# Minibinder changes against a WYL domain-containing protein

The target is a WYL domain-containing protein from Actinomycetes, possibly a single domain of it.

Target sequence: MNTWPCQAEVILDRPAHEVIPYVRDGLVEALDSSRSRLQLGAWSWAGLAATLARWDADIEVVSPAELRAAFADLADRAKRAAGSGPAVRPLGE

Starting binder sequence: SEREEVAARMLRAARGFPQARRLFQLVVVLEEQPDADEDEVVEAFFETLEAATDEEREADRRLFLRLRQLARRGDFDAAYRAVERHSRQ

Computed backbone of the complex, before any changes:
């Protein structure tokens, strides 16, 4: 029995045969020829979102809202990383 | 259809044998995606068993092949028994 504290259901825009080799502790089902339904868990919502983000594919979060929030947080961090440089204090403060 | 029936039977079996769940899921995925290159999928699946010894990987591969064959024949009782024997380890 899977006892992870953070468990989610998602639809991943990848065929199940591409996904099944890389999902160690979860359920992978073909939704159709191009999409997979995944049920999996992790120790944290941020960790689960990061694991799912490894797939270069669109993801729909079926449940729960906590995972959607974690993806929102991840998007914010990714946006900052894409535009971030070393912080430089203005001279003459 | 016959593929849908095989997938349904194997999915039920996966619920009863959690220790072999990934192997049952692999059978189901291949039944549901007949256009996939089975050899390529199977090779990728067993290559990613990073914690397994060569002996464990080979044993799991043999069980998968047996399950695949038995499910294609509709001999689900034999498939359940094969998993039980493997799980006694």
């Amino acid at each position: 029995m899977n006892t992870w504290p953070c468990q989610a259901e998602v639809i991943l825009d990848r065929p199940a045969h591409e996904v099944i080799p890389y999902v160690r502790d979860g359920l992978v089902e073909a939704l159709d020829s191009s999409r997979s339904r995944l049920q999996l868990g992790a120790w944290s919502w941020a960790g689960l979102a990061a694991t799912l983000a490894r797939w270069d594919a669109d993801i729909e979060v079926v449940s729960p809202a906590e995972l959607r929030a974690a993806f929102a947080d991840l998007a914010d961090r990714a946006k900052r990383a894409a535009g971030s440089g070393p912080a430089v204090r203005p001279l003459g403060e | 259809s016959e593929r849908e029936e095989v997938a349904a039977r194997m999915l039920r079996a996966a619920r009863g044998f959690p220790q072999a769940r990934r192997l049952f899921q692999l059978v189901v995925v291949l039944e549901e995606q007949p256009d996939a290159d089975e050899d390529e999928v199977v090779e990728a699946f067993f290559e990613t068993l990073e914690a397994a010894t060569d002996e464990e990987r080979e044993a799991d591969r043999r069980l998968f092949l047996r399950l695949r064959q038995l499910a294609r024949r509709g001999d689900f009782d034999a498939a359940y028994r094969a998993v039980e024997r493997h799980s006694r380890q």

Every structure and binding effect on this page is computed, not measured: plausible, but still only a prediction.

## Q25N

The first candidate shortens Gln25, on the binder's helix 2, to Asn. Predicted affinity rises, and Q25N is carried forward. In the starting design, Gln25 hydrogen-bonds to the backbone of the target's Gly26 and lies against its Leu27. Asn25 instead hydrogen-bonds to the backbone of target Val28 and rests on Ile20. Elsewhere, the binder's Leu11 now meets target Leu27, while Arg22 loses a hydrogen bond to the backbone of Pro21. A likely reason for the gain is that the shorter amide keeps its polar role on this target strand while also touching a hydrophobic neighbor.

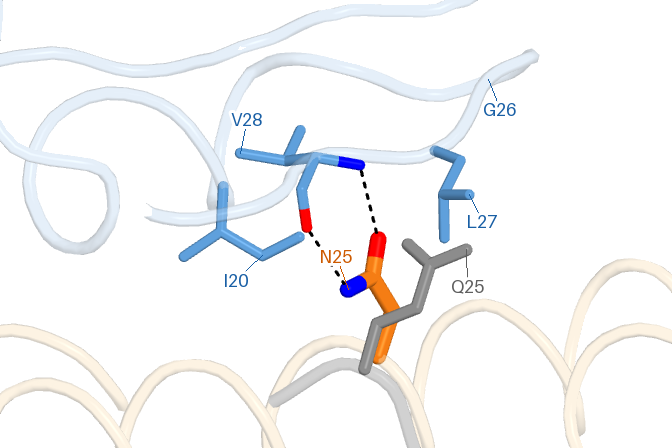
Q25N, with the old side chain in gray, the new one in orange and the target's Ile20, Gly26, Leu27 and Val28 in blue. Each close-up shows one of several predicted models, with close polar atoms joined by dashes; the description keeps to bonds found in a majority of the models.

## Q33L

This candidate replaces Gln33, in the loop after helix 2, with Leu. The modelled interaction gets much weaker, so the incumbent stays. Gln33 hydrogen-bonds to the backbone of the target's Ala16 and His17 and also touches Ala30. With Leu33 the model no longer places the binder with confidence, so there are no new contacts to read. Leu has a similar size but cannot form hydrogen bonds through its side chain, which probably leaves the target's backbone polar groups without a partner.

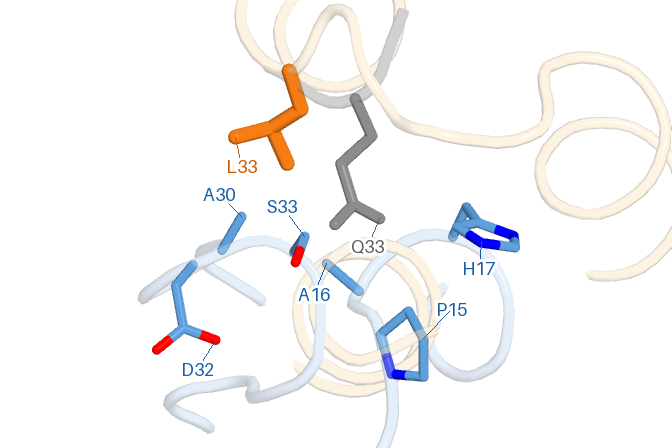
Q33L laid onto the earlier design's pose, with the target's Pro15, Ala16, His17, Ala30, Asp32 and Ser33.

## R15A/R22A/Q33L/L49K

Four binder changes come together here: R15A and Q33L in loops, R22A on helix 2 and L49K in the loop after helix 3. Predicted affinity falls steeply, and none is kept. Arg15 has only a slight contact with target Met1, and Leu49 has no lasting one. Arg22 does more, hydrogen-bonding to the backbone of target Val23 and lying along Arg24, and Gln33 holds the backbone at Ala16 and His17. The variant has no trustworthy placement on the target. Losing two hydrogen-bonding side chains at once may explain much of this, but the shares cannot be separated.

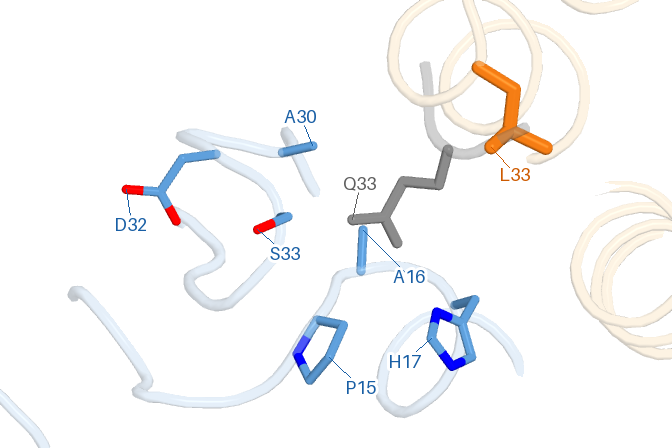
Q33L within the four-change candidate, with the target's Pro15, Ala16, His17, Ala30, Asp32 and Ser33.

## V29I

Val29, on the binder's helix 2, becomes Ile. The modelled interaction weakens greatly, and Val29 stays. In the incumbent it sits against the target's Ala16, His17 and Ile20; the Ile version yields no dependable pose. Both side chains are hydrophobic, so polarity is not the issue. The added bulk may be more than this spot accepts, though the incumbent's contacts alone do not prove it.

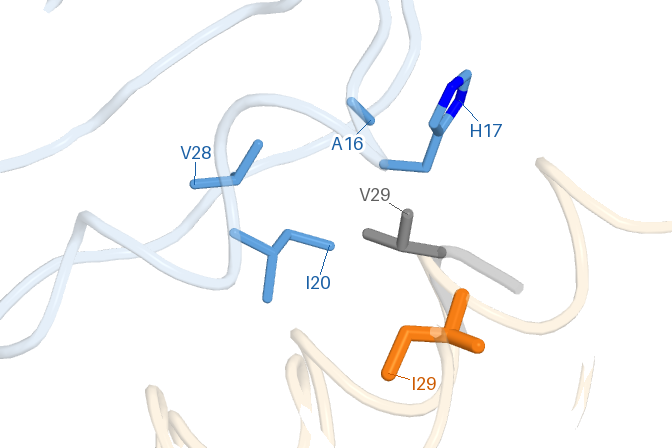
V29I, with the target's Ala16, His17, Ile20 and Val28.

## L11F/E50S

This candidate pairs L11F, on helix 1, with E50S, in the loop after helix 3. Predicted affinity is essentially unchanged, and the incumbent stays. Phe11 keeps Leu11's contact with target Leu27, a swap of one hydrophobic group for another. Glu50 lies beside target Arg24, whereas Ser50 has no lasting contact. Losing a negative charge near an arginine would be expected to cost something, but the pair shows no clear net effect, and the two contributions cannot be told apart.

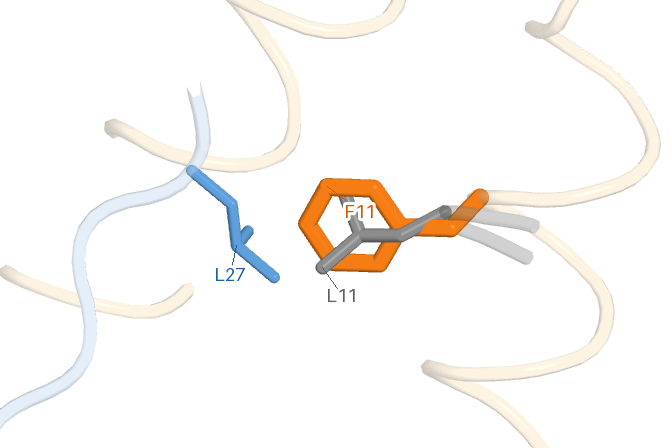
L11F, with the target's Leu27.

## N25W/L49I

Asn25 on helix 2 becomes Trp, and Leu49 in the loop after helix 3 becomes Ile. The modelled interaction gets far weaker, and neither change is kept. Asn25 touches target Ile20 and hydrogen-bonds to the backbone of Val28, while Leu49 has no steady contact to lose. The variant's pose cannot be relied on. Trp is much larger than Asn and lacks its amide, so position 25 is the likelier source of trouble, although the pair does not isolate it.

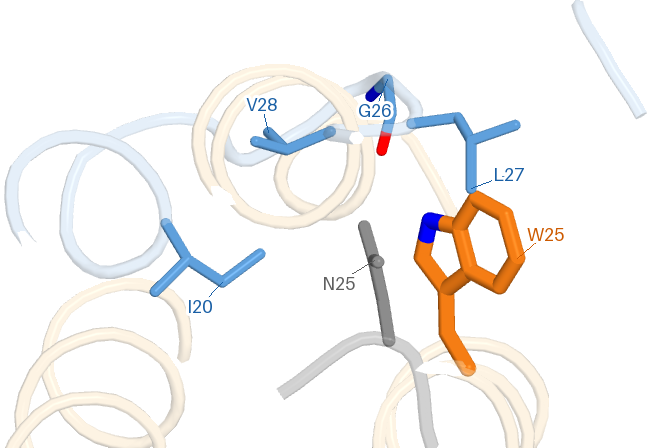
N25W laid onto the earlier design's pose, with the target's Ile20, Gly26, Leu27 and Val28.

## A8R/T48N

A8R, on the binder's helix 1, arrives with T48N, on helix 3. Predicted affinity rises, and both changes join the incumbent. Ala8 touches nothing on the target; Arg8 comes lightly within reach of Glu29, an oppositely charged residue. Thr48 hydrogen-bonds to the backbone of target Pro21 and lies against Tyr22, and Asn48 keeps only the Tyr22 contact. The new positive charge near Glu29 may help, but the pair cannot show which change matters.

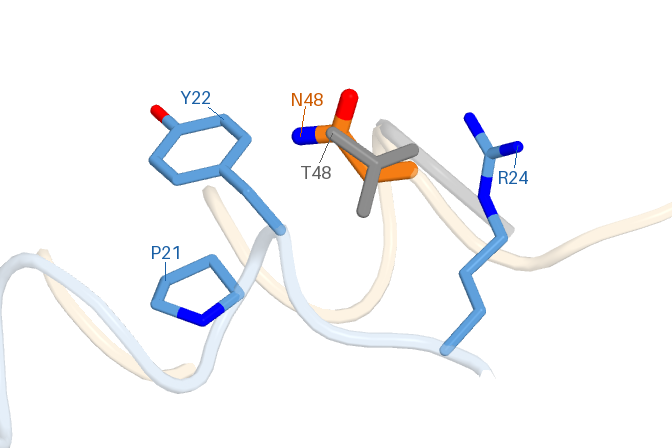
T48N, with the target's Pro21, Tyr22 and Arg24.

## F45N

Phe45, on helix 3, becomes Asn. The modelled interaction collapses to a much weaker one, and Phe45 stays. Its aromatic ring covers the target's Ile20 and Pro21, both nonpolar. With Asn45 the binder has no confident placement. A small polar side chain probably cannot replace the hydrophobic contact that Phe supplies here.

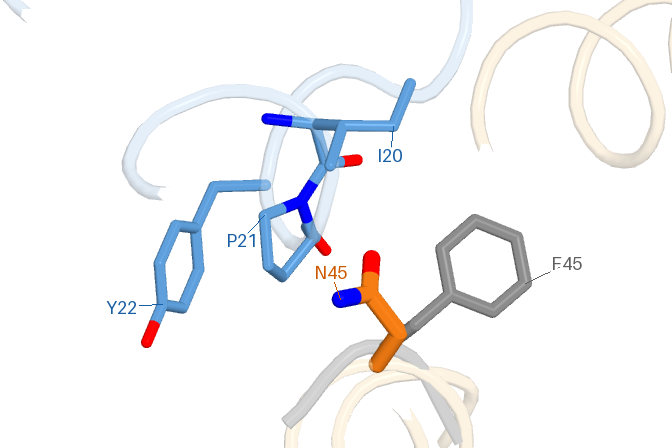
F45N laid onto the earlier design's pose, with the target's Ile20, Pro21 and Tyr22.

## R15Y/F17Y/E32W/N48L

This candidate changes two loop residues, R15Y and F17Y, along with E32W on helix 2 and N48L on helix 3. Predicted affinity drops heavily, and all four are set aside. Arg15 hardly meets target Met1, and Phe17 has no steady contact. Glu32 hydrogen-bonds to the backbone of target Ala30 and rests against it, and Asn48 lies on Tyr22. No new pose can be trusted. Trp32 gives up Glu's charge and carboxylate for bulk, a plausible cause, but the other changes may share the blame.

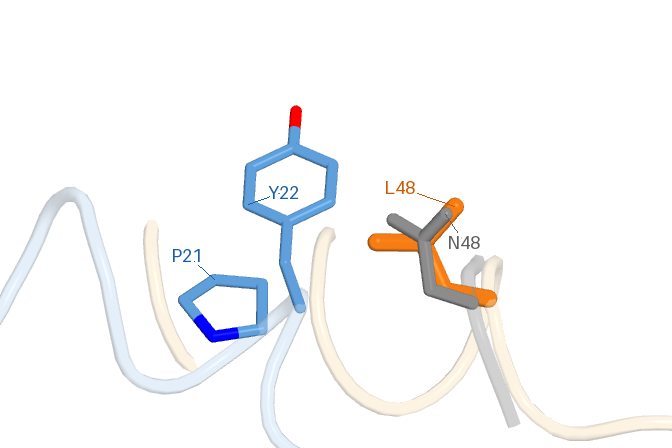
N48L within the four-change candidate, with the target's Pro21 and Tyr22.

## E4R/L23I/V41T/F64Y

E4R on helix 1, L23I on helix 2, V41T on helix 3 and F64Y on helix 4 are made together. The modelled interaction gets stronger, and all four are carried forward. Glu4 has no target contact; Arg4 forms a salt bridge with target Glu29 and hydrogen-bonds to the backbone of Ala30. Arg8 now hydrogen-bonds to the backbone of Val28 and lies against Glu29, and Asn25 adds a contact with Leu27. Thr41 still touches His17, as Val41 does, while positions 23 and 64 stay clear of the target. In exchange, Arg12 loses its salt bridge with Glu29, and Val29 its contact with Ile20. Reversing the charge at position 4 fits the acidic Glu29 and may drive the gain, but nothing here tests it alone.

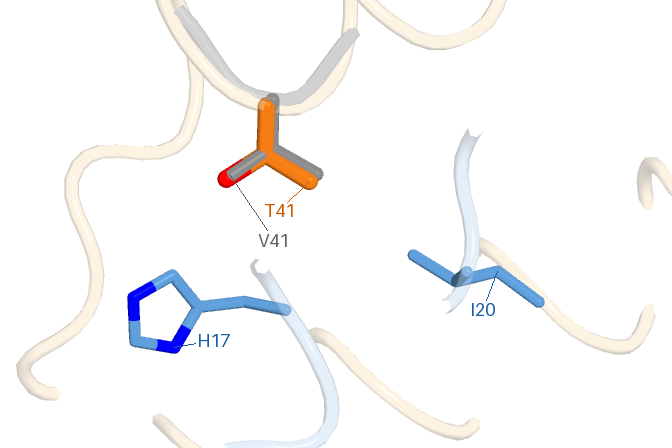
V41T within the four-change candidate, with the target's His17 and Ile20.

## L26G/Q33E/E50G/R68L

L26G on helix 2, Q33E and E50G in loops, and R68L on helix 4 make up this candidate. Predicted affinity falls by a wide margin, and the incumbent stands. Leu26 covers target Ile20, Gln33 hydrogen-bonds to the backbone of Ala16 and His17 and to the His17 side chain, and Glu50 has a salt bridge with Arg24. Arg68 has no steady target contact. The variant cannot be placed with confidence. Gly at 26 and 50 removes a hydrophobic side chain and a charged one, which likely contributes, but the effect of Q33E remains hidden in the group.

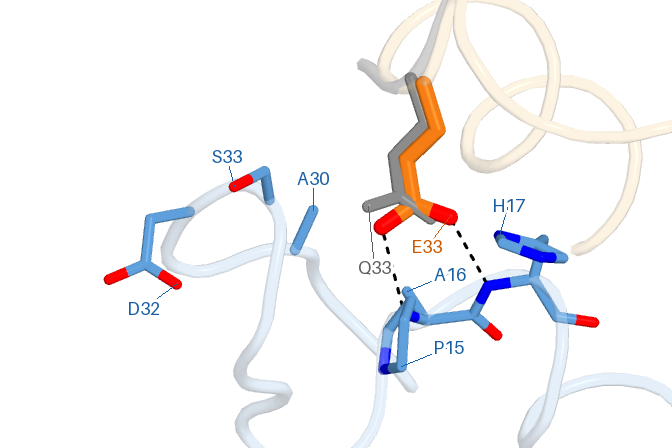
Q33E within the four-change candidate, with the target's Pro15, Ala16, His17, Ala30, Asp32 and Ser33.

## R8I/R12E/L26V/V29L

Two helix 1 changes, R8I and R12E, join two on helix 2, L26V and V29L. The modelled interaction becomes far weaker, and none is adopted. Arg8 hydrogen-bonds to the backbone of target Val28 and lies on Glu29; Arg12 only grazes Leu27. Leu26 touches Ile20, and Val29 sits against Ala16, His17 and Val28. No reliable pose remains. R8I and R12E strip positive charge from the side facing Glu29, a reasonable suspect, though the resized hydrophobic residues could matter as much.

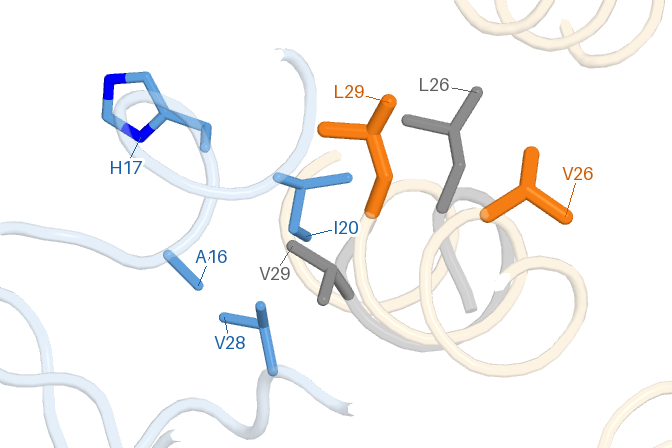
V29L and L26V, with the target's Ala16, His17, Ile20 and Val28.

## E32D/A36G

Glu32, on helix 2, becomes Asp, and Ala36, in the following loop, becomes Gly. Predicted affinity falls, and neither change is kept. Glu32 hydrogen-bonds to the backbone of target Ala30 and rests on it, despite the like charge of nearby Glu29. Asp32 retains only a faint touch on Ala30, and Gly36 likewise loses most of Ala36's contact with His17. Arg8 gains a salt bridge with Glu29 but gives up its hydrogen bond to the backbone of Val28. Both new side chains are smaller, and the lost reach probably accounts for the weaker contacts.

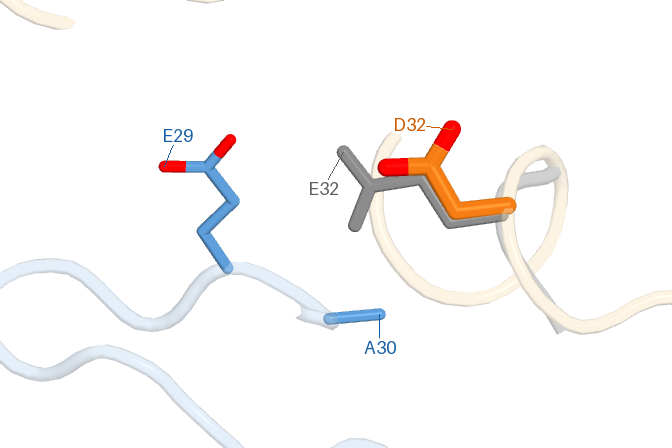
E32D, with the target's Glu29 and Ala30.

## L11F

Now L11F is tried alone, on the newer incumbent. The modelled interaction gets weaker, and Leu11 stays. Phe11 actually touches more of the target, lying against Gly26 and Leu27 where Leu11 only brushes Leu27. Around it, however, Arg4 loses its salt bridge with Glu29, Arg8 its hydrogen bond to the backbone of Val28, and Arg21 its contact with Leu27. Arg8 does pick up a salt bridge with Glu29, but also comes near the like-charged Arg37. The larger ring may disturb its polar neighbors, so local hydrophobic contact is no guarantee of a better design.

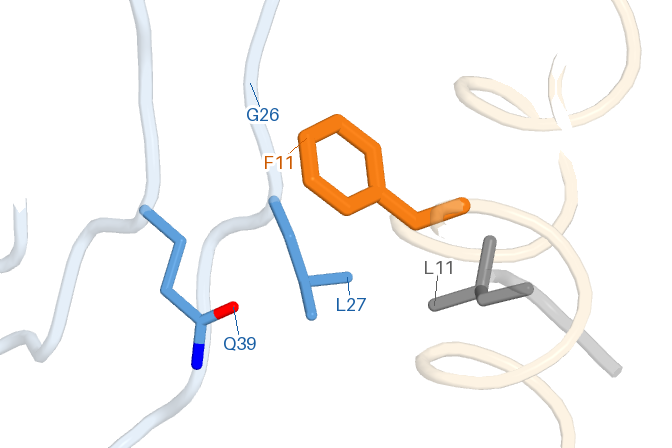
L11F, with the old binder laid onto the new pose and the target's Gly26, Leu27 and Gln39.

## N25S/A36L

Asn25 on helix 2 becomes Ser, and Ala36 in the loop becomes Leu. Predicted affinity plunges, and the incumbent is retained. Asn25 touches target Ile20, Leu27 and Val28 and hydrogen-bonds to the Val28 backbone; Ser25 keeps just a trace of contact with Ile20 and Val28. Leu36 still lies against His17. Arg4 also loses its salt bridge with Glu29. Ser is polar but smaller than Asn, which may explain its poor reach, though A36L cannot be cleared.

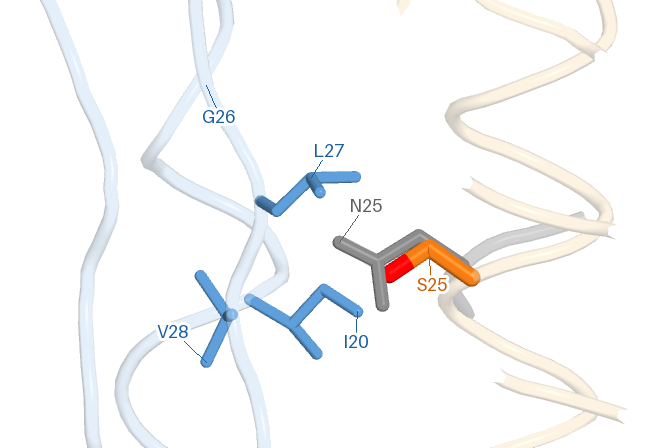
N25S, with the target's Ile20, Gly26, Leu27 and Val28.

## P18K/Q33L

P18K, on helix 2, is combined with Q33L in the loop. The modelled interaction weakens severely, and both are dropped. Pro18 has only a marginal contact with target Asn2, while Gln33 hydrogen-bonds to the backbone of Ala16 and His17 and to the His17 side chain. Again no confident placement results. The loss of Gln33's hydrogen bonds is the likelier cause, in keeping with Q33L on its own.

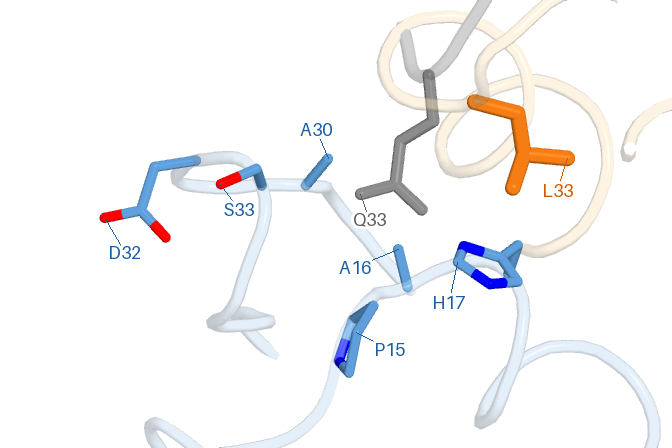
Q33L laid onto the earlier design's pose, with the target's Pro15, Ala16, His17, Ala30, Asp32 and Ser33.

## R21W/E32V

The last candidate makes two helix 2 changes, R21W and E32V. Predicted affinity falls sharply, and neither is kept. Arg21 lies against target Leu27, but Trp21 just skims it. Glu32's hydrogen bond to the backbone of Ala30 disappears, since Val has no polar side chain to make one. Arg4 and Arg8 also lose their hydrogen bonds to the target's backbone, and Arg4 its salt bridge with Glu29. The pair leaves the two effects entangled.

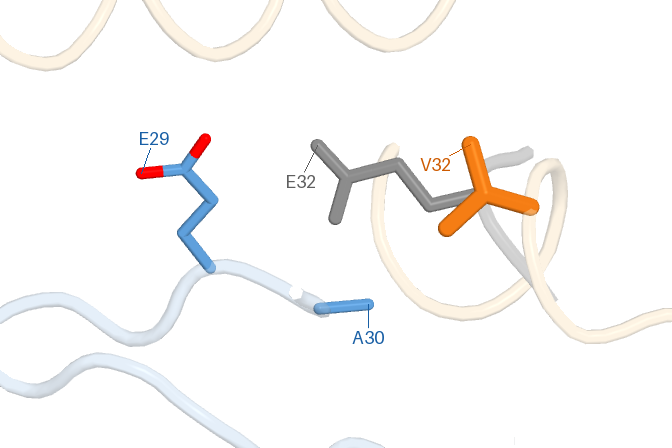
E32V, with the target's Glu29 and Ala30.

## The final design

The overall best is the incumbent set by E4R/L23I/V41T/F64Y, which also carries Q25N and A8R/T48N. Its predicted affinity is far higher than the starting design's, and its modelled interface is confident.

Final binder sequence: SERREVARRMLRAARGFPQARRIFNLVVVLEEQPDADEDETVEAFFENLEAATDEEREADRRLYLRLRQLARRGDFDAAYRAVERHSRQ

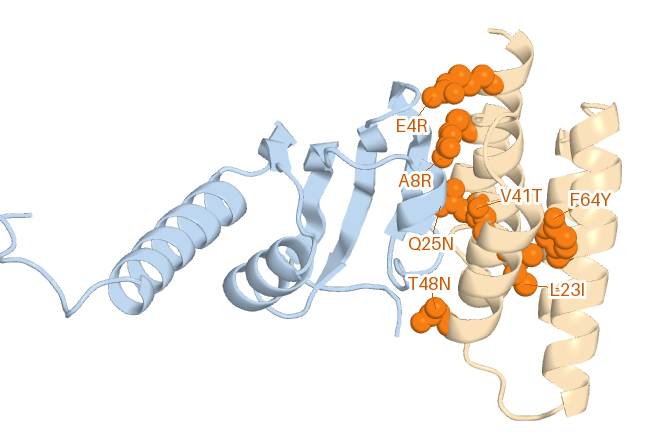
The whole final complex, with the target in pale blue, the binder in pale orange and the side chains that differ from the start as orange spheres.

## What this target wants from a binder

The predictions favor a binder whose helix 2 and following loop combine hydrogen bonds to the target's backbone with compact hydrophobic contacts. Position 33 has the clearest polar demand: Gln suits the backbone at Ala16 and His17, and Leu fails even as a single change. Glu also fares badly there, but only in a group. At position 25, Asn is favored over Gln; Ser and Trp appear in much weaker candidates, each with a second change. At position 32, Glu is the best choice seen for the backbone of Ala30, while Asp, Val and Trp all come in weaker combinations.

The hydrophobic positions call for fit as well as greasiness. Val is favored at 29, where Ile alone is strongly disfavored and Leu fails in company. Phe at 45 covers Ile20 and Pro21, and Asn is a poor substitute. Leu at 26 meets Ile20, though its replacements are never tested alone. Leu at 11 is the safer choice in the final setting, where Phe costs affinity in the model despite touching more.

Near the target's Glu29, Arg at positions 4 and 8 is a sensible choice, with support that comes only from combined changes. Arg22, beside Val23 and Arg24, and Glu50, which pairs with Arg24, look worth keeping, but the evidence is weaker: Arg22 is never isolated, and E50S with L11F makes no clear difference. Asn48 and Thr41 are compatible with the best design rather than proven improvements.

What to avoid, then, is swapping a hydrogen-bonding side chain for a greasy one at position 33, putting a polar residue at 45, or adding bulk at 29. More contact at one position does not ensure stronger predicted binding if neighboring contacts are lost.